# Building a binder around an exposed lysine on a HEPN nuclease

Near the end of a helix on this target, a lysine reaches out beside a histidine and a tyrosine. It is a demanding neighbor: its long chain can be packed against, but its charge needs a suitable partner. The rest of the site is greasier, a helical face of valine, isoleucine, leucine and tyrosine edged with more lysines.

The target is a HEPN family nuclease from Aeromonas, and the sequence shown may be one domain of it. The binder is an 80-residue minibinder made of three helices. Nothing here was measured in a laboratory: the structures are computed, and each effect was called from how a structure prediction model scored the interface.

Target sequence: MPTPNNKIIAKLYVSVLIPWEKHIKYLEPKGIFDIRSKEFLKFKRAASLAIRSVDNSTDAHETILAHLTSQLPPQNIVIVLKGDSSIARCIFRHLRNSIAHGNIEAIKIKNNNYVKFIDINPRNENHNFIMILRTRNLEHFISALMTTIKESPLAFIDVT

Starting design: MDRKKLEELFYELVNLLRKSKKARKSSSSGSSSSEAEKYSEEALKVANKIYNFVNSSDGHYFISKLSFSRIFVALEDKLQ

Computed backbone of the complex, before any changes:
């Protein structure tokens, strides 16, 4: 399975993985995150991004597999297992897990480039997360996702 | 932290890991470990630079060396 180019991988590490490891994972799980931030809702509409949260692991797995086996063309979509934190934090965590495990695939369909992210629980092999997104939308998605956090992940670096 | 410099370091890391894997494939008989090892050694040096750069900033949590190395191992395993 092809991985994305070096520039995309570097961006994912710098913009998602490092901020999560240095700052975001330590933030309060609910009160700091709001998936309905103005800029995220604007991006969601502009990119026609579908977001589907699922409340338990078995249902999330079945929902993701049904989507993966469907004959529907790839679209901008997130399917995420929602834990006891806000949906925005859950998306960030599962996206970080996908990157850290190298579960990132470059997909090209009918001249359109997509990136696919998958997070699978290693203990029970249940799919917890999938994101399929047009490559051209990836950087804007990350910027928009960052606006769901009331505190900038990098603001602490500037304070010191 | 300088995000542009950090992106350049990660770009080079990925580049070196791909070169190492490519060198290993080209020597399919398993005899040419020297070129692949050179790229792997350079990749390790770049990974250490990234580790030090990320952890040189005050006021934020440190990333453990173990967590960092696991990330790079996972990346290397998945590259083609």
């Amino acid at each position: 399975m092809p991985t994305p180019n070096n520039k995309i991988i570097a961006k994912l590490y710098v913009s998602v993985l490092i901020p999560w490891e240095k700052h975001i994972k330590y933030l309060e799980p609910k009160g700091i995150f709001d998936i309905r931030s103005k800029e995220f809702l604007k991006f969601k509409r502009a990119a026609s991004l579908a977001i589907r949260s699922v409340d338990n692991s078995t249902d999330a797995h079945e929902t993701i597999l049904a989507h993966l086996t469907s004959q529907l063309p790839p679209q901008n979509i997130v399917i995420v297992l929602k834990g006891d934190s806000s949906i925005a934090r859950c998306i960030f965590r599962h996206l970080r897990n996908s990157i850290a495990h190298g579960n990132i695939e470059a997909i090209k369909i009918k001249n359109n480039n997509y990136v696919k992210f998958i997070d699978i629980n290693p203990r029970n092999e249940n799919h917890n997360f999938i994101m399929i997104l047009r490559t051209r939308n990836l950087e804007h998605f990350i910027s928009a996702l960052m606006t769901t956090i009331k505190e900038s992940p990098l603001a602490f670096i500037d304070v010191t | 932290m300088d995000r542009k410099k950090l992106e350049e370091l990660f770009y080079e890391l990925v580049n070196l890991l791909r070169k190492s894997k490519k060198a290993r494939k080209s020597s399919s008989s398993g005899s040419s470990s020297s070129e692949a090892e050179k790229y792997s050694e350079e990749a390790l040096k770049v990974a250490n630079k990234i580790y030090n750069f990320v952890n040189s900033s005050d006021g934020h949590y440190f990333i453990s060396k173990l967590s960092f190395s696991r990330i790079f191992v996972a990346l290397e395993d998945k590259l083609q």

The lysine is the target's Lys22. In the starting model, the binder's Val54, Tyr61 and Ile63 gathered around it. Helix 1 of the binder lay along the target's Val14 and Lys11, and helix 3 covered Tyr13 and the nearby loops. Each mutant below is compared with the parent sequence, meaning the best design up to that point.

## 1. Glutamine at Glu7, glycine at Val54

The mutant with glutamine in place of Glu7 and glycine in place of Val54 had an estimated affinity for the target far lower than that of the parent sequence, which stayed as it was. In the parent, Glu7 on helix 1 formed a salt bridge with the target's Lys11 and lay against Val14. Val54 on helix 2 packed against Ile18 and Lys22, and its backbone hydrogen-bonded to Lys22. The model could not place the mutant reliably, so there are no new contacts to read. Glutamine is neutral and cannot keep a salt bridge, which may have contributed, but the two substitutions were not separated.

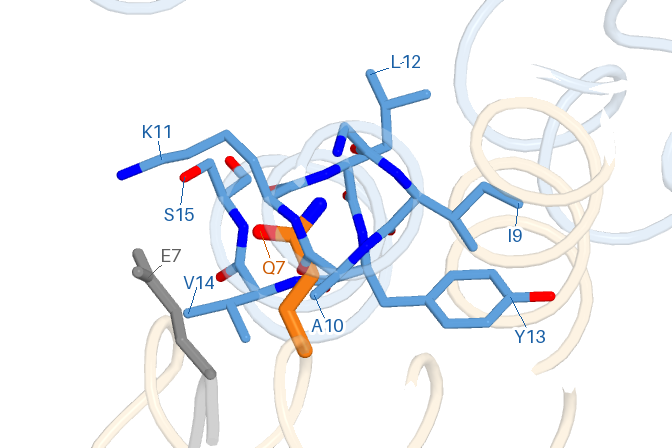
Glutamine in place of the binder's Glu7, laid onto the earlier design's pose, near the target's Lys11 and Val14; the old side chain is gray, the new one orange and the target's residues blue. Here and below, any dashes link polar atoms that lie close in one sampled model; the text follows the consensus of the predictions, so the two can differ.

## 2. Leucine at Arg3, tyrosine at Leu75

What leucine in place of Arg3 and tyrosine in place of Leu75 produced, where the target is concerned, was much weaker predicted binding. The parent sequence was kept. Arg3, early in helix 1, had rested on the target's Val14, while Leu75 in helix 3 had sat against Ile9 and Tyr13. Once again the model gave no trustworthy arrangement for the mutant. Tyrosine is much bulkier than leucine and may not have fitted at position 75, though the change at Arg3 could also have played a part.

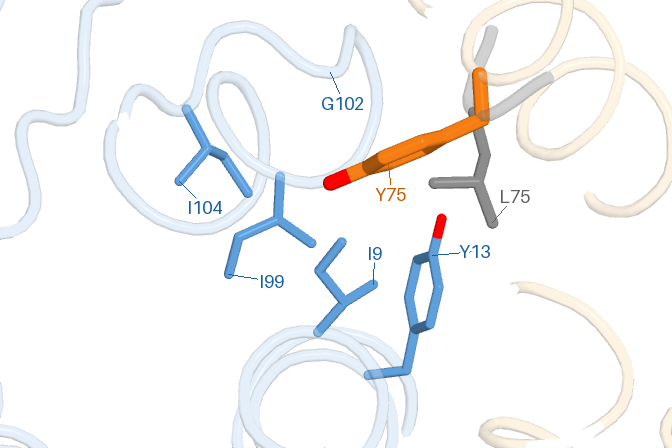
Tyrosine in place of the binder's Leu75, near the target's Ile9, Tyr13 and Ile104.

## 3. Serine at Asn15, valine at Leu75

The mutant with serine in place of Asn15 and valine in place of Leu75 was predicted to bind the target worse than the parent sequence, which was retained. Asn15 on helix 1 made only glancing contact with the target's Asn6, and serine did the same. Valine at position 75 still met Tyr13 but no longer reached Ile9. Elsewhere, the binder's Ile71 lost its contact with Tyr13, and Leu79 lost Thr3. Valine is shorter than leucine, which may explain the thinner packing, although the pair was tested together.

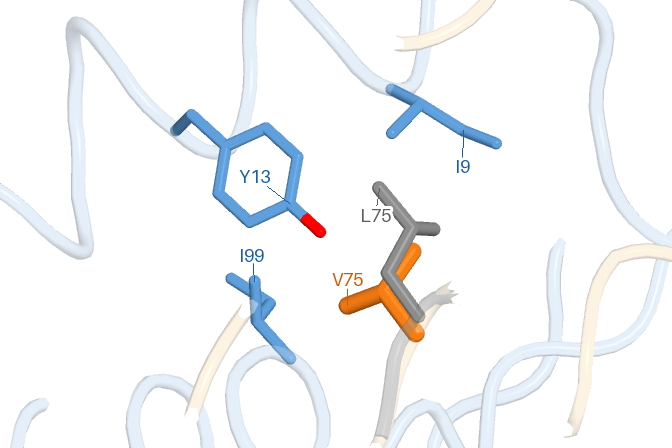
Valine in place of the binder's Leu75, near the target's Ile9 and Tyr13.

## 4. Histidine at Tyr61

For the mutant with histidine in place of Tyr61, the binding call was improved relative to the parent sequence, so histidine was carried forward as a predicted gain. Position 61 lies in the loop between helices 2 and 3. Tyrosine there had packed on the target's Tyr26, with its backbone hydrogen-bonded to Lys22. Histidine kept both interactions, packed on Lys22 as well, and added a hydrogen bond between its backbone and that of Lys22. The binder's Met1 also gained contact with Phe156, while Leu75 lost Ile9 and Leu79 lost Thr3. Histidine's smaller aromatic ring may have let the loop settle more closely around the lysine.

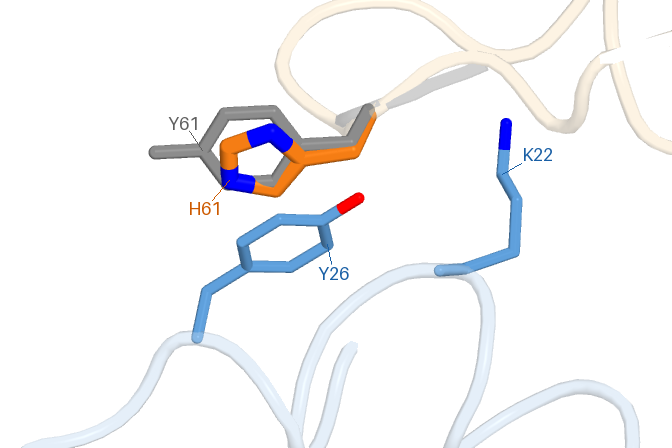
Histidine in place of the binder's Tyr61, near the target's Lys22 and Tyr26.

## 5. Tyrosine at Arg3, methionine at Phe10

The model estimated that tyrosine in place of Arg3 together with methionine in place of Phe10 greatly diminished binding, and the parent sequence, now with His61, stood. Tyr3 still packed on the target's Val14 and added Phe156 and Ile157, while the binder's Met1 lost its contact with Phe156. On the same helix, Phe10 had packed on Ala10, Tyr13, Val14 and Ile18; Met10 kept all but Ile18. These modest changes do not account for so large a predicted drop, and the pair does not show which substitution was responsible.

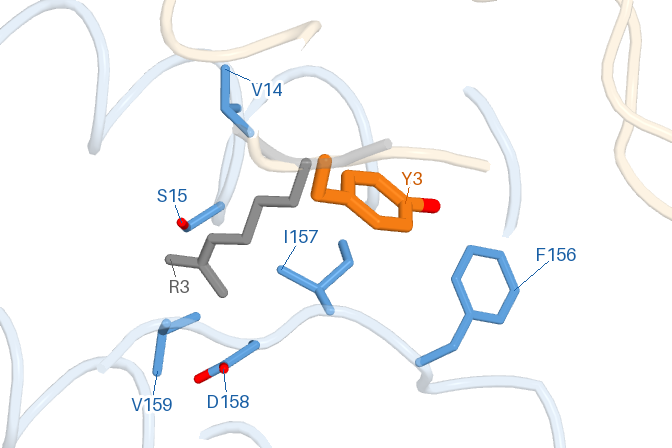
Tyrosine in place of the binder's Arg3, near the target's Val14, Phe156 and Ile157.

## 6. Phenylalanine at Tyr11

There was reason to expect that phenylalanine in place of Tyr11 would make binding to the target neither stronger nor weaker, and the parent sequence stayed in place. Tyr11 sits on helix 1, where it packed against the target's Asn6 and Lys7. Phenylalanine made the same two contacts. The two side chains differ only by a hydroxyl group, which apparently contributed little here; the aromatic ring seems to do the work.

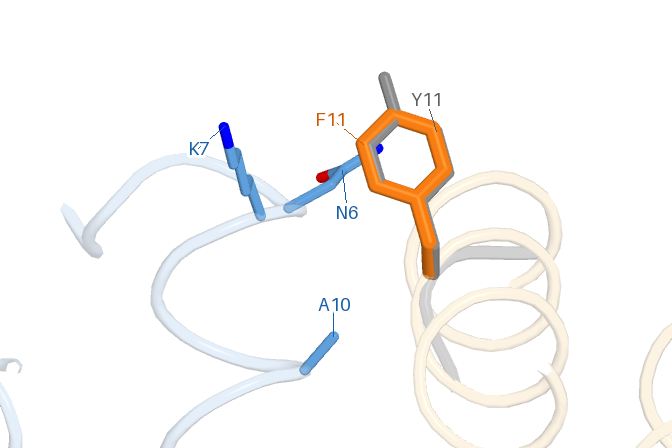
Phenylalanine in place of the binder's Tyr11, near the target's Asn6 and Lys7.

## 7. Methionine at Phe10, lysine at His61

The mutant with methionine in place of Phe10 and lysine in place of His61 had an estimated affinity for the target far lower than that of the parent sequence, which did not change. Phe10 had filled the greasy patch formed by Ala10, Tyr13, Val14 and Ile18, and His61 had held its place at Lys22 and Tyr26. The model lost confidence in how this mutant would dock. Lysine at position 61 would bring a positive charge to the target's own Lys22, a likely source of repulsion, but methionine was changed alongside it.

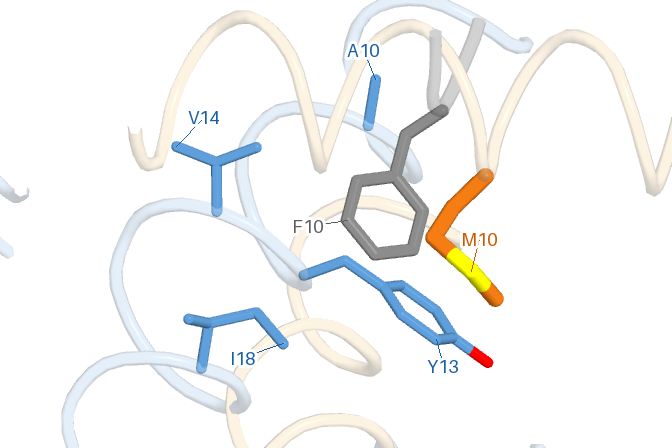
Methionine in place of the binder's Phe10, laid onto the earlier design's pose, near the target's Ala10, Tyr13, Val14 and Ile18.

## 8. Tyrosine at Arg3, tyrosine at Lys78

What tyrosine in place of Arg3 and tyrosine in place of Lys78 produced, where the target is concerned, was tighter predicted binding, and both substitutions joined the parent sequence. Tyr3 kept the packing on Val14. The larger change came near the end of helix 3: Lys78 had touched only the target's Gly102, whereas Tyr78 packed on Met1, Thr3, Ile9, Gly102 and Ile104, and its side chain hydrogen-bonded to the backbone of Ile104. The binder's Asn15 gained a hydrogen bond to Asn6, Met1 exchanged Phe156 for Lys22, Val14 lost Ile9, and Arg18 lost its bond to the backbone of Pro4. A broad aromatic ring with a polar tip suits this mixed pocket, though the gain belongs to the pair.

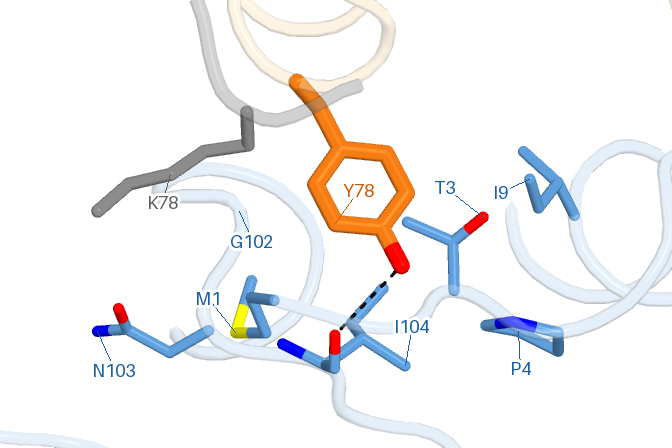
Tyrosine in place of the binder's Lys78, near the target's Met1, Thr3, Ile9, Gly102 and Ile104.

## 9. Arginine at Asn52, arginine at Ser67

The mutant with arginine in place of Asn52 and arginine in place of Ser67 was predicted to bind the target about as well as the parent sequence, which was kept. Asn52, on helix 2, had no steady contact with the target, and neither did its replacement. Ser67, on helix 3, had none either, but Arg67 formed a salt bridge with the target's Glu21. It also came close to Lys25 and Arg96, so attraction and like-charge repulsion may have roughly cancelled.

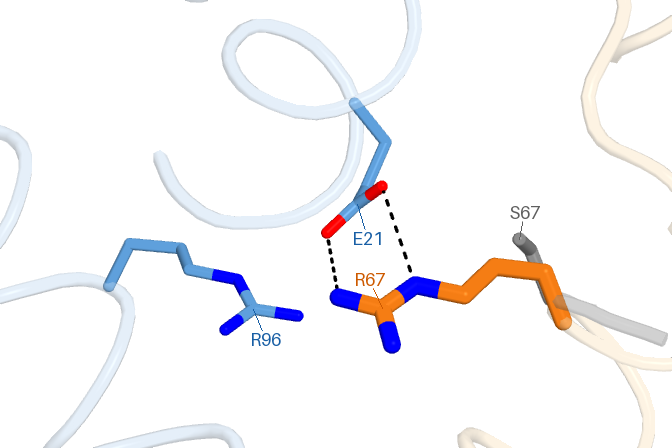
Arginine in place of the binder's Ser67, near the target's Glu21 and Arg96.

## 10. Methionine at Phe10, arginine at Ser67

For the mutant with methionine in place of Phe10 and arginine in place of Ser67, the binding call was unchanged relative to the parent sequence, which stayed as it was on this prediction. Met10 held on to Ala10, Tyr13 and Val14 but gave up Ile18, while the binder's Val54 picked up a contact with Ile18. Arg67 again paired with Glu21 near Lys25 and Arg96. Methionine is also large and greasy, which may be why it passed here.

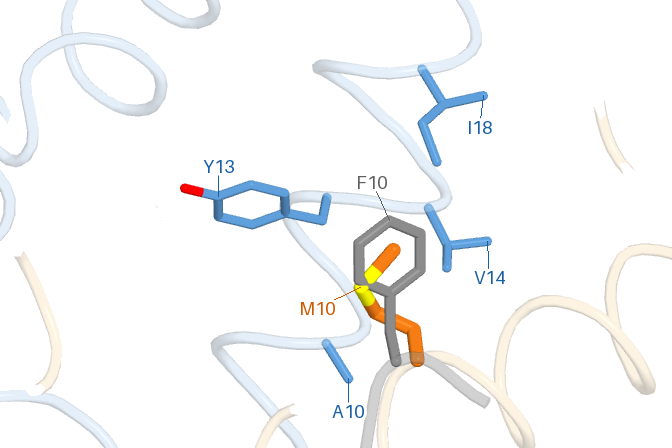
Methionine in place of the binder's Phe10, near the target's Ala10, Tyr13, Val14 and Ile18.

## 11. Aspartate at Lys65, arginine at Ser67

The model estimated that aspartate in place of Lys65 along with arginine in place of Ser67 did not change binding, so the parent sequence held. Position 65, on helix 3, touched nothing on the target before or after. Arg67 packed on Glu21 as well as forming the salt bridge, still with Lys25 and Arg96 close by. The binder's Val54 gained Ile18 and Met1 lost Lys22. Reversing a charge that has no steady partner on the target would not be expected to matter much.

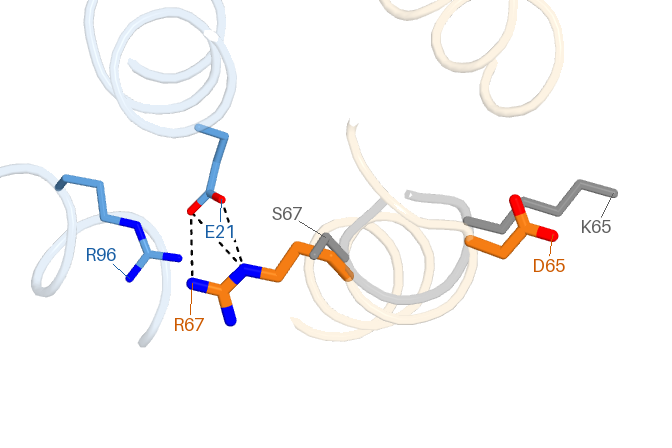
Arginine in place of the binder's Ser67 and aspartate in place of Lys65, near the target's Glu21 and Arg96.

## 12. Serine at His60

There was reason to expect that serine in place of His60 would make binding to the target neither stronger nor weaker, and the parent sequence remained. His60, in the loop just before His61, had packed on the target's Lys22 and His23. Serine lost that packing but formed a hydrogen bond to Lys22. One polar contact may have made up for the lost surface.

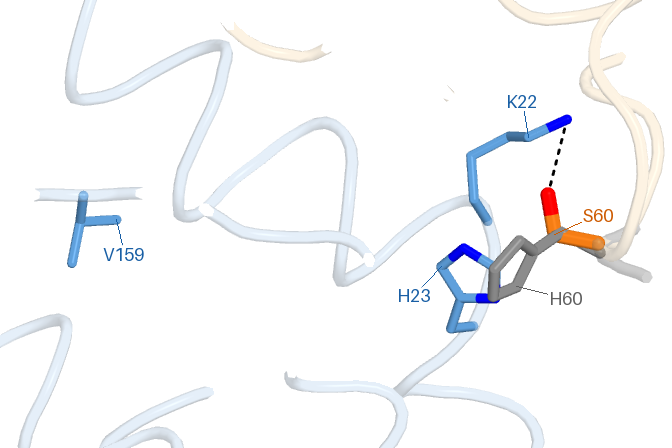
Serine in place of the binder's His60, near the target's Lys22 and His23.

## 13. Arginine at Ser67

The mutant with arginine in place of Ser67 alone had an estimated affinity for the target close to that of the parent sequence, which was not replaced. Ser67 had no steady contact, and Arg67 made the salt bridge with Glu21 beside Lys25 and Arg96. Around it, the binder's Tyr3 gained Ile157, Val54 gained Ile18, and Met1 lost Lys22. With no other substitution present, the prediction fits the idea that one favorable charge pair was offset by two unfavorable neighbors.

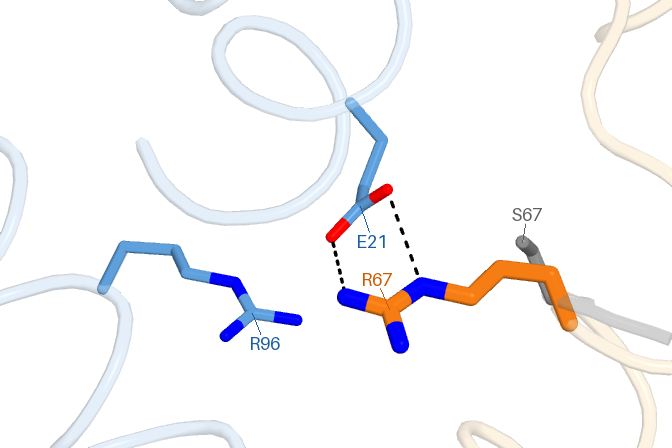
Arginine in place of the binder's Ser67 as a single substitution, near the target's Glu21 and Arg96.

## 14. Aspartate at Ser56, arginine at Ser67

What aspartate in place of Ser56 and arginine in place of Ser67 produced, where the target is concerned, was essentially unaltered predicted binding. The parent sequence stayed. Position 56, on helix 2, had no steady contact with either residue. Arg67 repeated its bridge to Glu21 in the same crowded positive surroundings. The binder's Val14 gained Ile9, Val54 gained Ile18, and His60 gained a hydrogen bond to His23, yet these additions brought no predicted benefit.

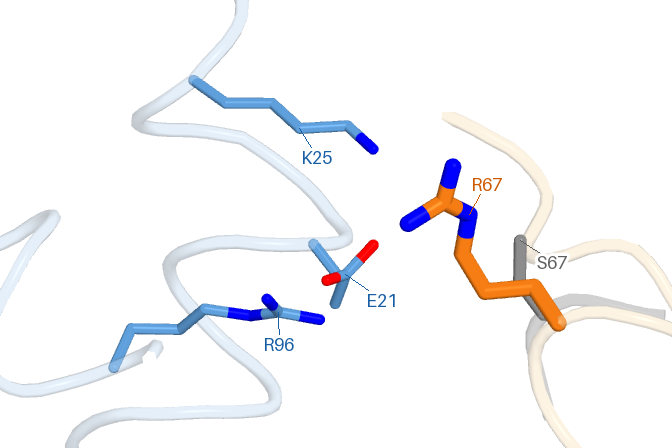
Arginine in place of the binder's Ser67, near the target's Glu21, Lys25 and Arg96.

## 15. Histidine at Ile63, isoleucine at Leu75

The mutant with histidine in place of Ile63 and isoleucine in place of Leu75 was predicted to bind the target far worse than the parent sequence, which was kept. Ile63, in the loop, had packed on the target's Glu21 and Lys22; His63 had no steady contact. Ile75 still met Tyr13. The loop also rearranged: His61 lost its backbone hydrogen bonds to Lys22 and its packing on Tyr26, while His60 took up a backbone bond with Lys22. Replacing a greasy side chain with a more polar one may have loosened the loop, but the effect of isoleucine was not isolated.

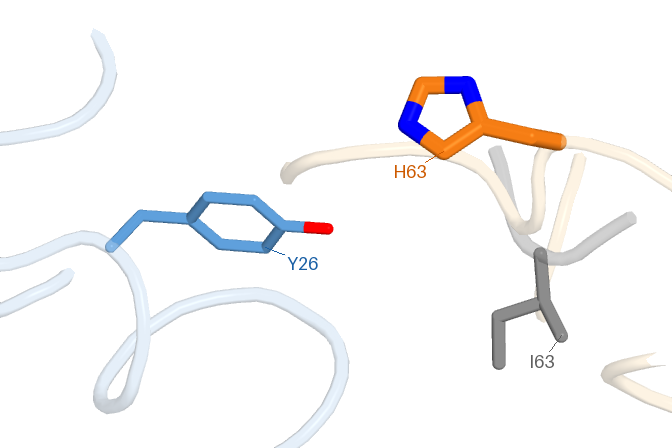
Histidine in place of the binder's Ile63, with the old binder laid onto the new pose, near the target's Tyr26.

## 16. Methionine at His61, proline at Ala74

For the mutant with methionine in place of His61 and proline in place of Ala74, the binding call was strongly weakened relative to the parent sequence, which this prediction left in place. Met61 packed on Lys22 and kept one backbone hydrogen bond to it, but lost the backbone-to-backbone bond and the contact with Tyr26. Ala74, within helix 3, had only brushed Tyr13 and Ala100; proline just grazed Ala100. Proline commonly disrupts helices, so it may have cost more than its few contacts suggest, but the two effects cannot be separated.

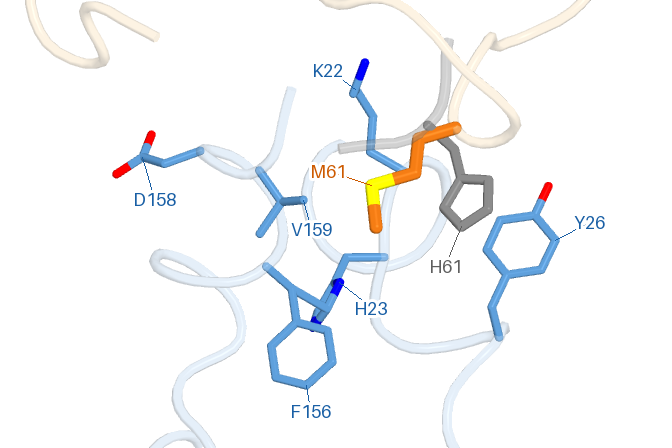
Methionine in place of the binder's His61, near the target's Lys22 and Tyr26.

## 17. Tyrosine at His60

The model estimated that tyrosine in place of His60 did not change binding, and the parent sequence carried on. Tyr60 kept its contact with the target's His23 and exchanged Lys22 for Phe156. The binder's Val54 gained Ile18, while Met1 lost Lys22. The larger ring seems to have traded one surface for another without a net predicted gain.

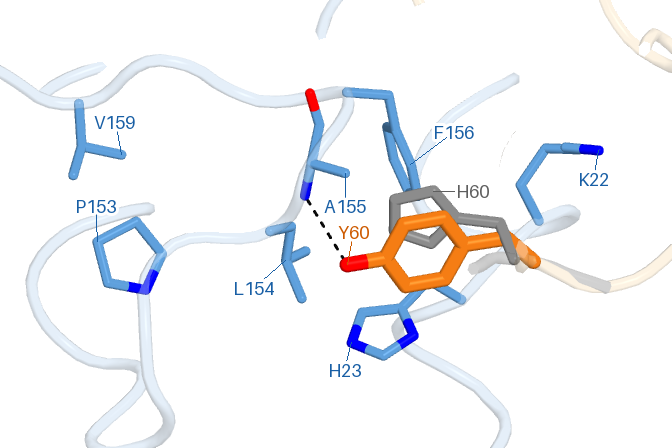
Tyrosine in place of the binder's His60, near the target's His23 and Phe156.

## 18. Tyrosine at Gly59, aspartate at His61

There was reason to expect that tyrosine in place of Gly59 and aspartate in place of His61 would make binding to the target weaker, and the parent sequence stood. Gly59 had made no steady contact, while Tyr59 packed on Lys22. Asp61 kept one backbone hydrogen bond to Lys22 but lost the backbone-to-backbone bond and the packing on Tyr26, and His60 came away from Lys22. Aspartate has no ring to offer Tyr26, and its negative charge near a lysine evidently did not compensate in the model, though Tyr59 may share the blame.

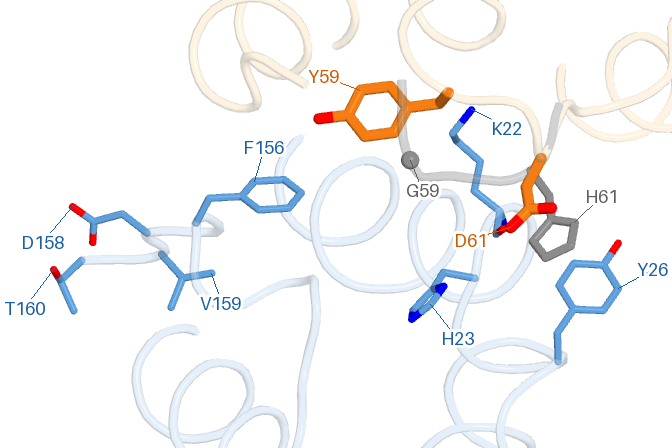
Aspartate in place of the binder's His61 and tyrosine in place of Gly59, near the target's Lys22 and Tyr26.

## The best design

The best design overall was the mutant from the eighth trial, carrying Tyr3, His61 and Tyr78. It was predicted to bind far better than the starting design, with a confidently modelled interface.

Final design: MDYKKLEELFYELVNLLRKSKKARKSSSSGSSSSEAEKYSEEALKVANKIYNFVNSSDGHHFISKLSFSRIFVALEDYLQ

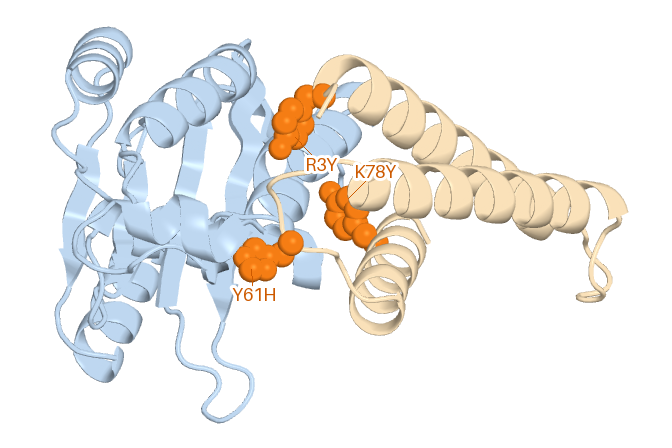
The whole final complex, with the target in pale blue, the binder in pale orange and the side chains that differ from the start shown as orange spheres.

## What this target wants from a binder

The predictions favor a binder that holds Lys22 with a well-formed loop and covers the neighboring helix with greasy and aromatic side chains. At position 61, histidine was the best choice seen: it beat tyrosine directly, while lysine, methionine and aspartate all appeared in weaker mutants, each with a second substitution. Position 60 was forgiving, with histidine, serine and tyrosine predicted to be about equal. Ile63 is best left greasy, though its replacement was tested only alongside a change at Leu75.

On helix 1, position 11 needs an aromatic ring but not a hydroxyl. Position 10 wants a large greasy side chain; methionine was tolerated in one pairing but appeared in two much weaker ones. Glu7 is worth keeping for its salt bridge with Lys11, although its loss was never tested alone.

On helix 3, leucine is the safest choice at position 75, since tyrosine, valine and isoleucine all came in weaker mutants, always with a partner. Tyrosine at position 78 is favored for its wide contact with the pocket around Ile9 and Ile104, with tyrosine at position 3 as its untested partner in that gain.

The main things to avoid are positive charge facing Lys22, proline inside helix 3, and faith in a single new salt bridge. Arginine at position 67 reached Glu21 every time, yet never improved the prediction, probably because Lys25 and Arg96 were close by. A new contact is worth most when its whole neighborhood suits it.